# Side-chain swaps in a minibinder against QueH

The target is the bacterial epoxyqueuosine reductase QueH.

Target sequence: MAEKELLLHCCCAPCLIAPFYKLKAEGKELTAFWFNPNIHPLLEYQKRRDTLRDFAGKENIELLEQDEYGLMNFLQTTLKDINNRCQYCYETRLNAVAKTAKELCYSSFSTTMLYSKYQKHELIVDIALKMSAKYGIDFFYEDWRSLWWEGRKLAKEAGLYRQQYCGCIFSEEERYREQIQRDRPKENKDLSD

Starting binder: QNRPKLNPEQKRVVERNVRRVKRRRRTLLRELQKAKKGERRAIRAQIRTNRKVLARILEMLEQ

Backbone model:
Amino acid sequence: MAEKELLLHCCCAPCLIAPFYKLKAEGKELTAFWFNPNIHPLLEYQKRRDTLRDFAGKENIELLEQDEYGLMNFLQTTLKDINNRCQYCYETRLNAVAKTAKELCYSSFSTTMLYSKYQKHELIVDIALKMSAKYGIDFFYEDWRSLWWEGRKLAKEAGLYRQQYCGCIFSEEERYREQIQRDRPKENKDLSD
Amino acid sequence: QNRPKLNPEQKRVVERNVRRVKRRRRTLLRELQKAKKGERRAIRAQIRTNRKVLARILEMLEQ
Repeated sequence: MAEKELLLHCCCAPCLIAPFYKLKAEGKELTAFWFNPNIHPLLEYQKRRDTLRDFAGKENIELLEQDEYGLMNFLQTTLKDINNRCQYCYETRLNAVAKTAKELCYSSFSTTMLYSKYQKHELIVDIALKMSAKYGIDFFYEDWRSLWWEGRKLAKEAGLYRQQYCGCIFSEEERYREQIQRDRPKENKDLSD
Repeated sequence: QNRPKLNPEQKRVVERNVRRVKRRRRTLLRELQKAKKGERRAIRAQIRTNRKVLARILEMLEQ
């Protein structure tokens, strides 16, 4: 068993690959942690999960899973304030990885969300620091955003599934907004309402 | 405003987080000195973010 140095929440394999190689080059061992109830719909959830499983297996990375599809809880929590839903998504995942790291006696936790140029980096850090204090477990902070383009190249070369939206059903709609508008019939907008 | 009071164990964890962020700052400063011109903008952005993170951790200790 690895020395249980770092439990790393992984949002996806493309977000893991560059931080993993950097940490490996630094001689740091990690255990990957899958818990992403924010990813919808189910087939997308499964595709991201299975891609991480395959990558972790190929690279001999220990992988712990909290394998929970969470659309209904997500909707119940976020529908009244969709524009601030990322708070819930960050809290849910960071709470789980910090709690699990403490319970299983890891020295620290972190998240591959710190690799993303498009996530709310400072909000992620604020929440992670609160979870660090809450569970009495060190937060391994690293700003991996400088690895963004290297990570995209590595993911492509490795043939990893590269997702098209952040993960939640609202982000899926936002990503395809223009296509949805182009495909909308013009004449029937107001007839039945 | 809803910052819970830290017990001594939690305070020690937050203090360890301070030390980690300070060590990372020193590394970033050394990297900046060695950086090629095209690399400096990204390193400076990381230093600015590190400063903000440190400030947030220190605020947790002011309870």

All structures and binding outcomes here are computational predictions, and none has been measured.

## Mutant 1

Q: In the binder's second helix, T49 hydrogen-bonds to target R145. What follows from swapping T to H at position 49?

A: Computed binding goes down sharply, and no reliable pose emerges. The larger ring may crowd this spot.

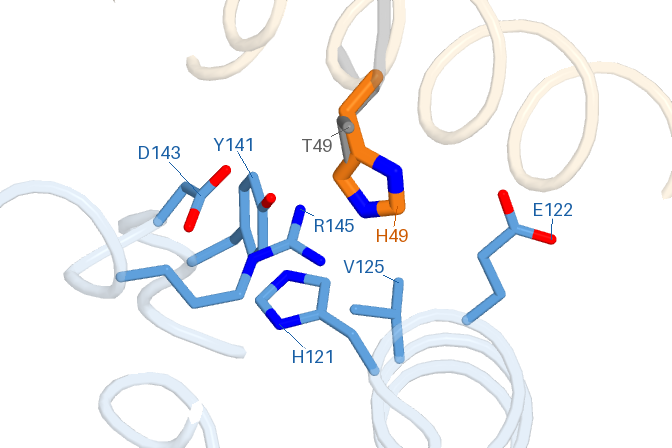
T to H at position 49 near target Y141, D143 and R145, with the old side chain gray, the new one orange and target residues blue. Each close-up shows one of several predicted models, with close polar atoms joined by dashes; the text follows the consensus of the predictions, so the two can differ.

## Mutant 2

Q: Binder Q10 contacts target A133, R20 salt-bridges to target D138 and rests against F140, and T49 bonds to target R145. What about Q to E at position 10, R to S at 20 and T to V at 49?

A: The mutant comes out behind in the prediction. Its placement is uncertain, and no single swap can be blamed.

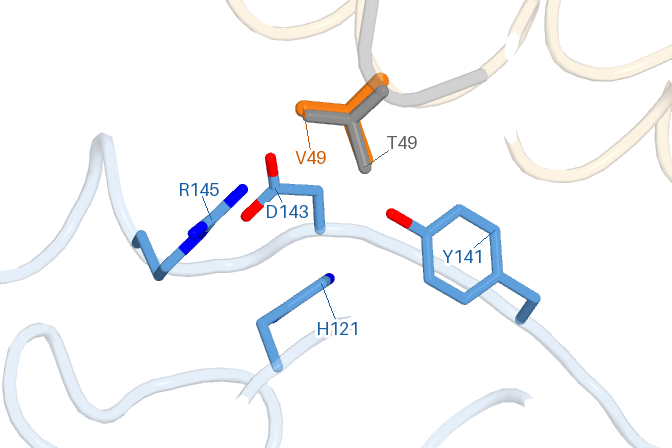
T to V at position 49 near target Y141, D143 and R145.

## Mutant 3

Q: Binder E9 forms a salt bridge with target K102, R16 with D138, and R56 with E122 and D126. How do E to N at position 9, R to Q at 16 and R to N at 56 fare?

A: Computed binding goes down, with no dependable pose. Neutral amides cannot form salt bridges, which probably matters on this charged surface.

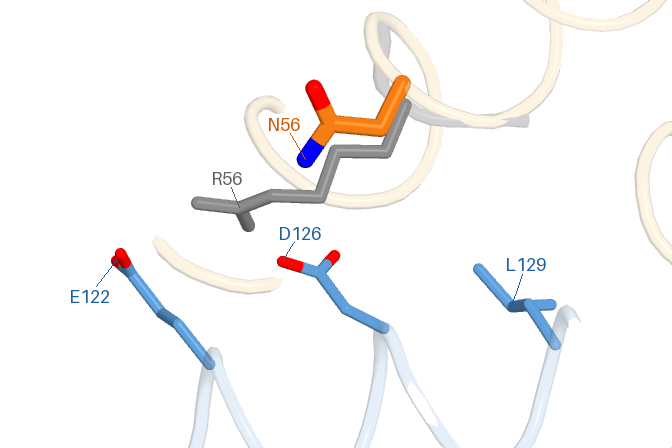
R to N at position 56, overlaid on the earlier pose, near target E122, D126 and L129.

## Mutant 4

Q: Binder T49 bonds to target R145, while K52 pairs with target E122 and R56 with E122 and D126. What happens with T to E at position 49, K to Y at 52 and R to M at 56?

A: The prediction puts this mutant far behind and leaves its docking unresolved. Removing two positive charges and adding a negative one likely suits the acidic patch poorly.

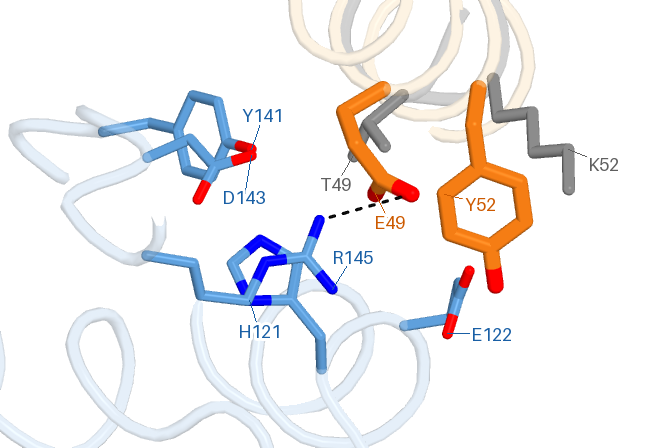
T to E at position 49 and K to Y at 52 near target E122, D143 and R145.

## Mutant 5

Q: Binder T49 hydrogen-bonds to target R145. What does T to V at position 49 do alone?

A: It scores far below the working design, still the starting sequence, and the model cannot place it reliably. Valine keeps threonine's branching but has a methyl for its hydroxyl, perhaps an awkward fit in tight, polar surroundings.

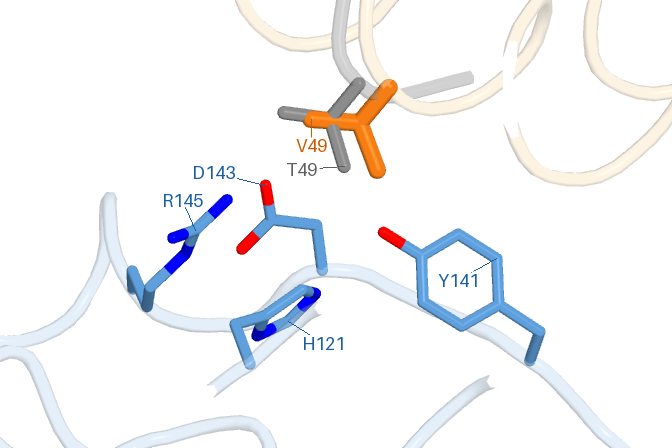
T to V at position 49 beside target H121, Y141, D143 and R145.

## Mutant 6

Q: Binder R20, in the first helix, contacts target D138 and F140, while A45, in the second, has no lasting contact. What comes of R to N at position 20 and A to R at 45?

A: Computed binding goes up sharply, and this becomes the working design. N20 hydrogen-bonds to target D138, while R45 makes no steady contact. Binder T49 trades target R145 for D143, and R56 loses its bridge to target E122. A compact amide may fit beside D138 better than arginine, though neither swap is tested alone.

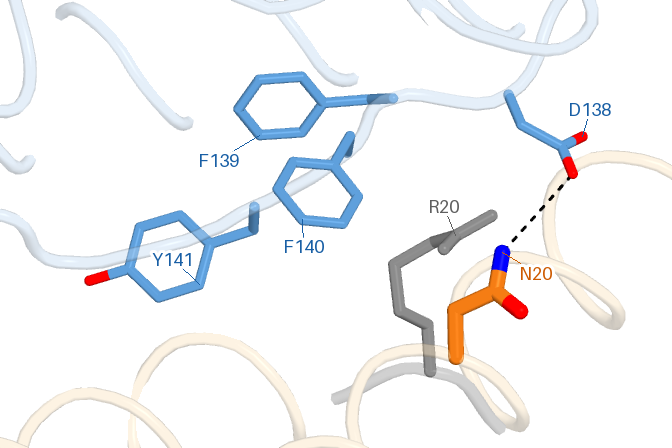
R to N at position 20 near target D138 and F140.

## Mutant 7

Q: Binder R25 has no stable contact, K52 pairs with target E122, and I57 lies against target L129. What about R to D at position 25, K to R at 52 and I to L at 57?

A: This mutant comes out ahead in the prediction, and all three swaps carry forward. L57 still meets target L129, D25 has no steady partner, and R52 sits near the like-charged target R145. Binder T49 gains a hydrogen bond to target Y141, while V53 loses touch with target V125. These mixed changes do not clearly explain the gain.

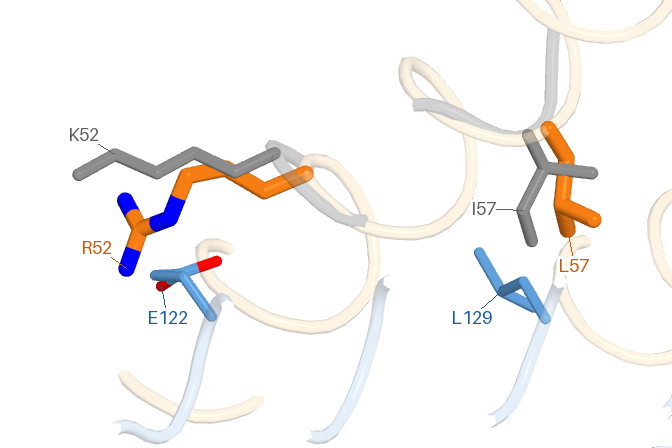
K to R at position 52 and I to L at 57 near target E122 and L129.

## Mutant 8

Q: Binder N17 hydrogen-bonds to target S132 and the F139 backbone. Binder R24, near target K22, bridges to E26 and E142. How do N to Q at position 17 and R to P at 24 fare?

A: Computed binding goes down steeply, without a trustworthy pose. Glutamine may overshoot asparagine's partners, while proline removes the charge and could disrupt the first helix.

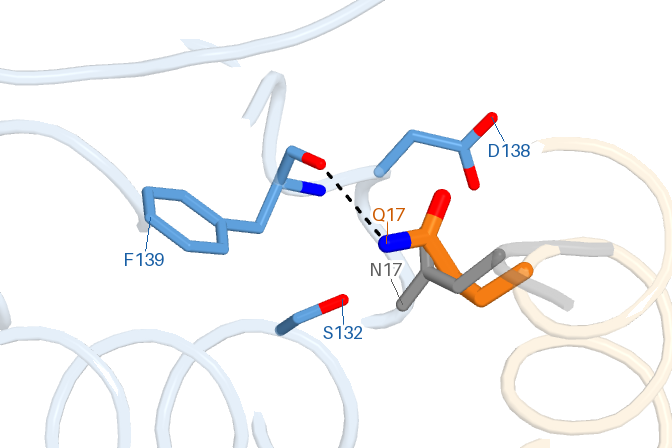
N to Q at position 17 near target S132, D138 and F139.

## Mutant 9

Q: Binder N20 bonds to target D138, and R52 lies near target R145. What follows from N to H at position 20 and R to D at 52?

A: The mutant lands far behind in the prediction. H20 keeps the hydrogen bond, but D52 finds no steady partner. Nearby target E122 may repel the aspartate, or the histidine may fit less well.

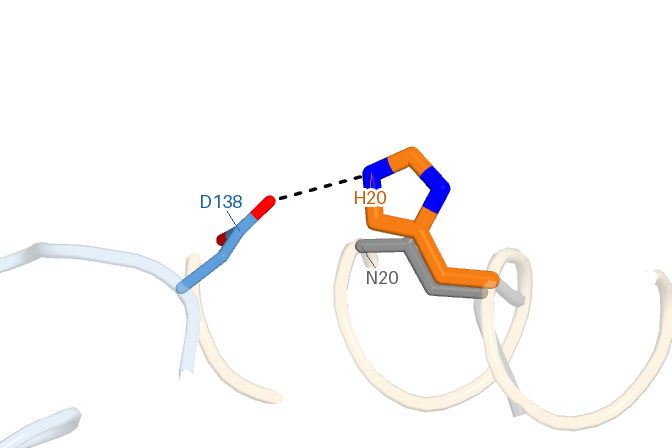
N to H at position 20 beside target D138.

## Mutant 10

Q: Binder Q10 rests on target A133, and N50 only grazes target Y141. What happens with Q to R at position 10 and N to L at 50?

A: It scores far below the working design, and its modelled position is unreliable. Arginine could be unwelcome near target K134, but the leucine may also contribute.

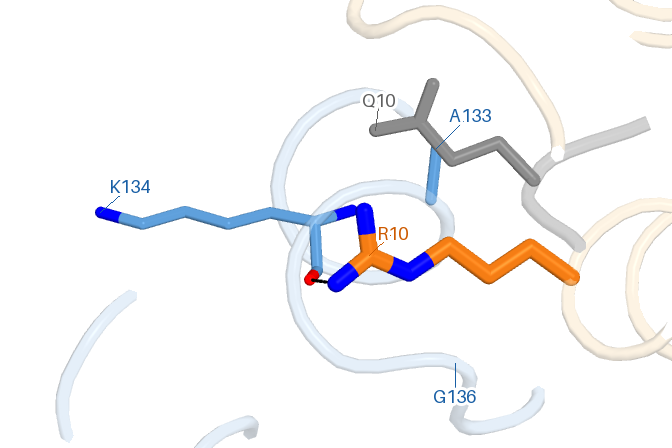
Q to R at position 10 near target A133, K134 and G136.

## Mutant 11

Q: Binder T49 hydrogen-bonds to target Y141 and D143, and M60 lies against target L129. What about T to N at position 49 and M to F at 60?

A: Computed binding goes down a long way, and no convincing pose appears. Both replacements are larger, so crowding at either site is plausible.

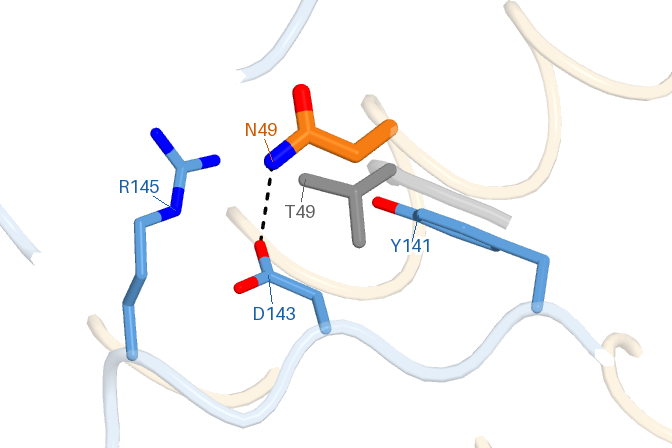
T to N at position 49 near target Y141, D143 and R145.

## Mutant 12

Q: Binder V13 sits against target G136, R16 pairs with target D138, and L57 touches target L129. What comes of V to W at position 13, R to Y at 16 and L to W at 57?

A: In the prediction it falls far behind, with no settled placement. The big aromatic rings may prevent close approach, and tyrosine cannot supply the salt bridge.

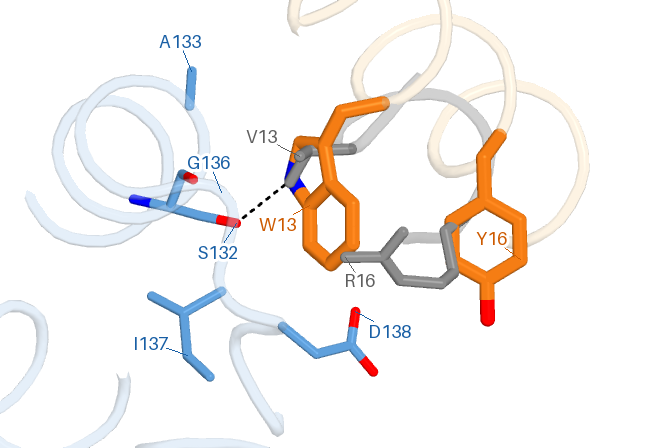
V to W at position 13 and R to Y at 16 near target G136 and D138.

## Mutant 13

Q: Binder R16 lies against target D138 and forms a salt bridge with it. How does R to K at position 16 fare?

A: Computed binding goes down sharply. K16 keeps both interactions, so the contacts do not explain the drop. Arginine's broad, flat tip may engage the carboxylate better.

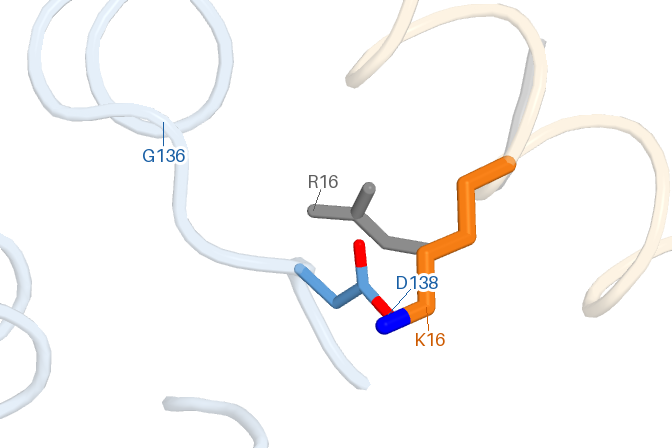
R to K at position 16 near target G136 and D138.

## Mutant 14

Q: Binder V14 brushes target A133, R52 is near target R145, and R56 bridges to target E122 and D126. What about V to S at position 14, R to A at 52 and R to H at 56?

A: This mutant scores below the working design in the prediction. S14 and A52 lack steady contacts, while H56 hydrogen-bonds to target D126 and touches L129. Those contacts may not make up for the lost salt bridges.

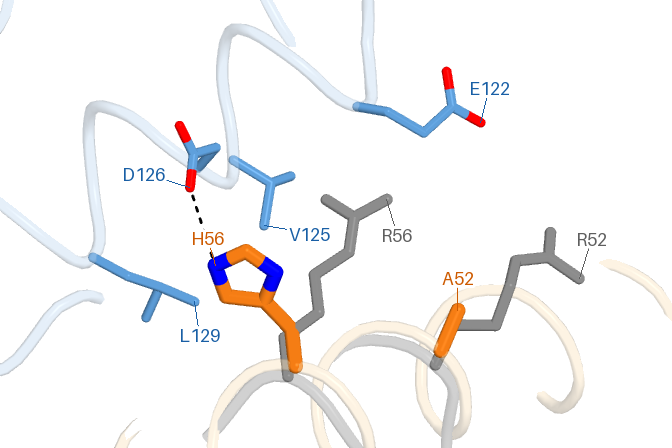
R to H at position 56 and R to A at 52 near target E122, D126 and L129.

## Mutant 15

Q: Binder T49 hydrogen-bonds to target Y141 and D143 and nestles against the latter. What does T to A at position 49 do?

A: Computed binding goes up, and the swap joins the working design. A49 still touches target D143 without the hydrogen bonds, and binder R56 gains packing against target D126. Small size seems to matter more here than hydrogen bonding, and alanine may also steady the helix.

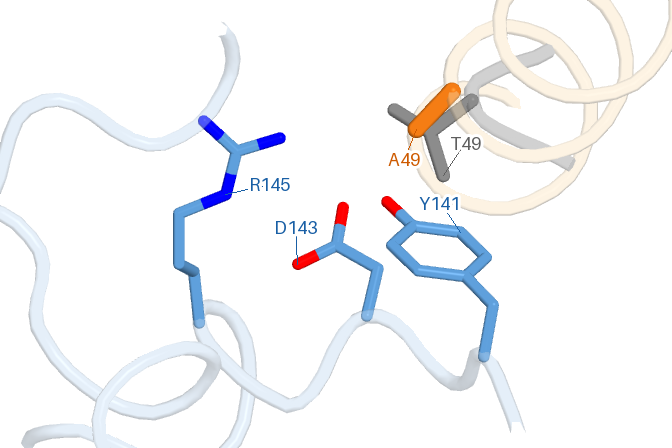
T to A at position 49 near target Y141, D143 and R145.

## Mutant 16

Q: Binder T27 has no lasting contact, Q46 hydrogen-bonds to target S146, and R56 bridges to target E122 and D126 while touching L129. What follows from T to R at position 27, Q to A at 46 and R to I at 56?

A: The mutant comes out far behind in the prediction. R27 finds no steady partner, A46 only skims target D143, and I56 keeps just target L129. Losing the polar links on the second helix is the likely cost.

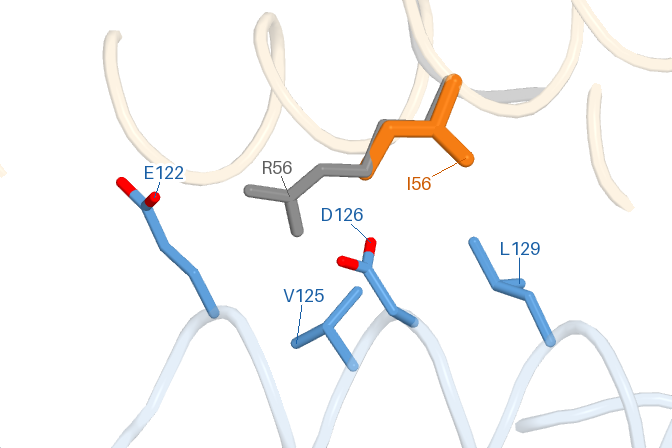
R to I at position 56 near target E122, D126 and L129.

## What the predictions favor

The best design is mutant 15, which scores far above the start and has a confidently modelled interface. It carries N20, D25, R45, A49, R52 and L57.

Final binder: QNRPKLNPEQKRVVERNVRNVKRRDRTLLRELQKAKKGERRAIRRQIRANRRVLARLLEMLEQ

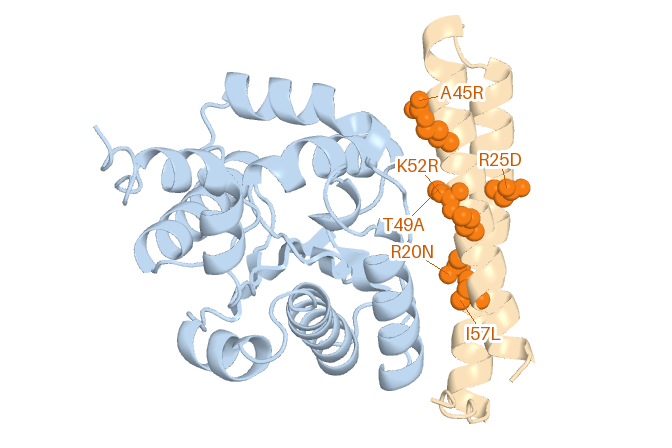
The final complex, with the target pale blue, the binder pale orange and side chains that differ from the start as orange spheres.

On the binder's first helix, the predictions favor arginine specifically at position 16, facing target D138, with N20 bonding to the same residue. Binder Q10 and N17 supply amides to the target's A133 backbone, S132 and F139 backbone. Compact V13 fits against target G136, and R24 pairs with target E26 and E142.

On the second helix, they favor a small residue at position 49, with alanine the best tried. Binder Q46 bonds to target S146. R52 and R56 answer the target's acidic E122, with R56 also reaching D126. Hydrophobic V53 covers target Y141, while L57 and M60 cover target L129.

The predictions argue most directly against lysine at binder position 16 and histidine or valine at 49. Evidence from combined swaps also discourages removing the positive charge at 52 or 56, adding aromatic bulk at 13, 57 or 60, and putting proline at 24.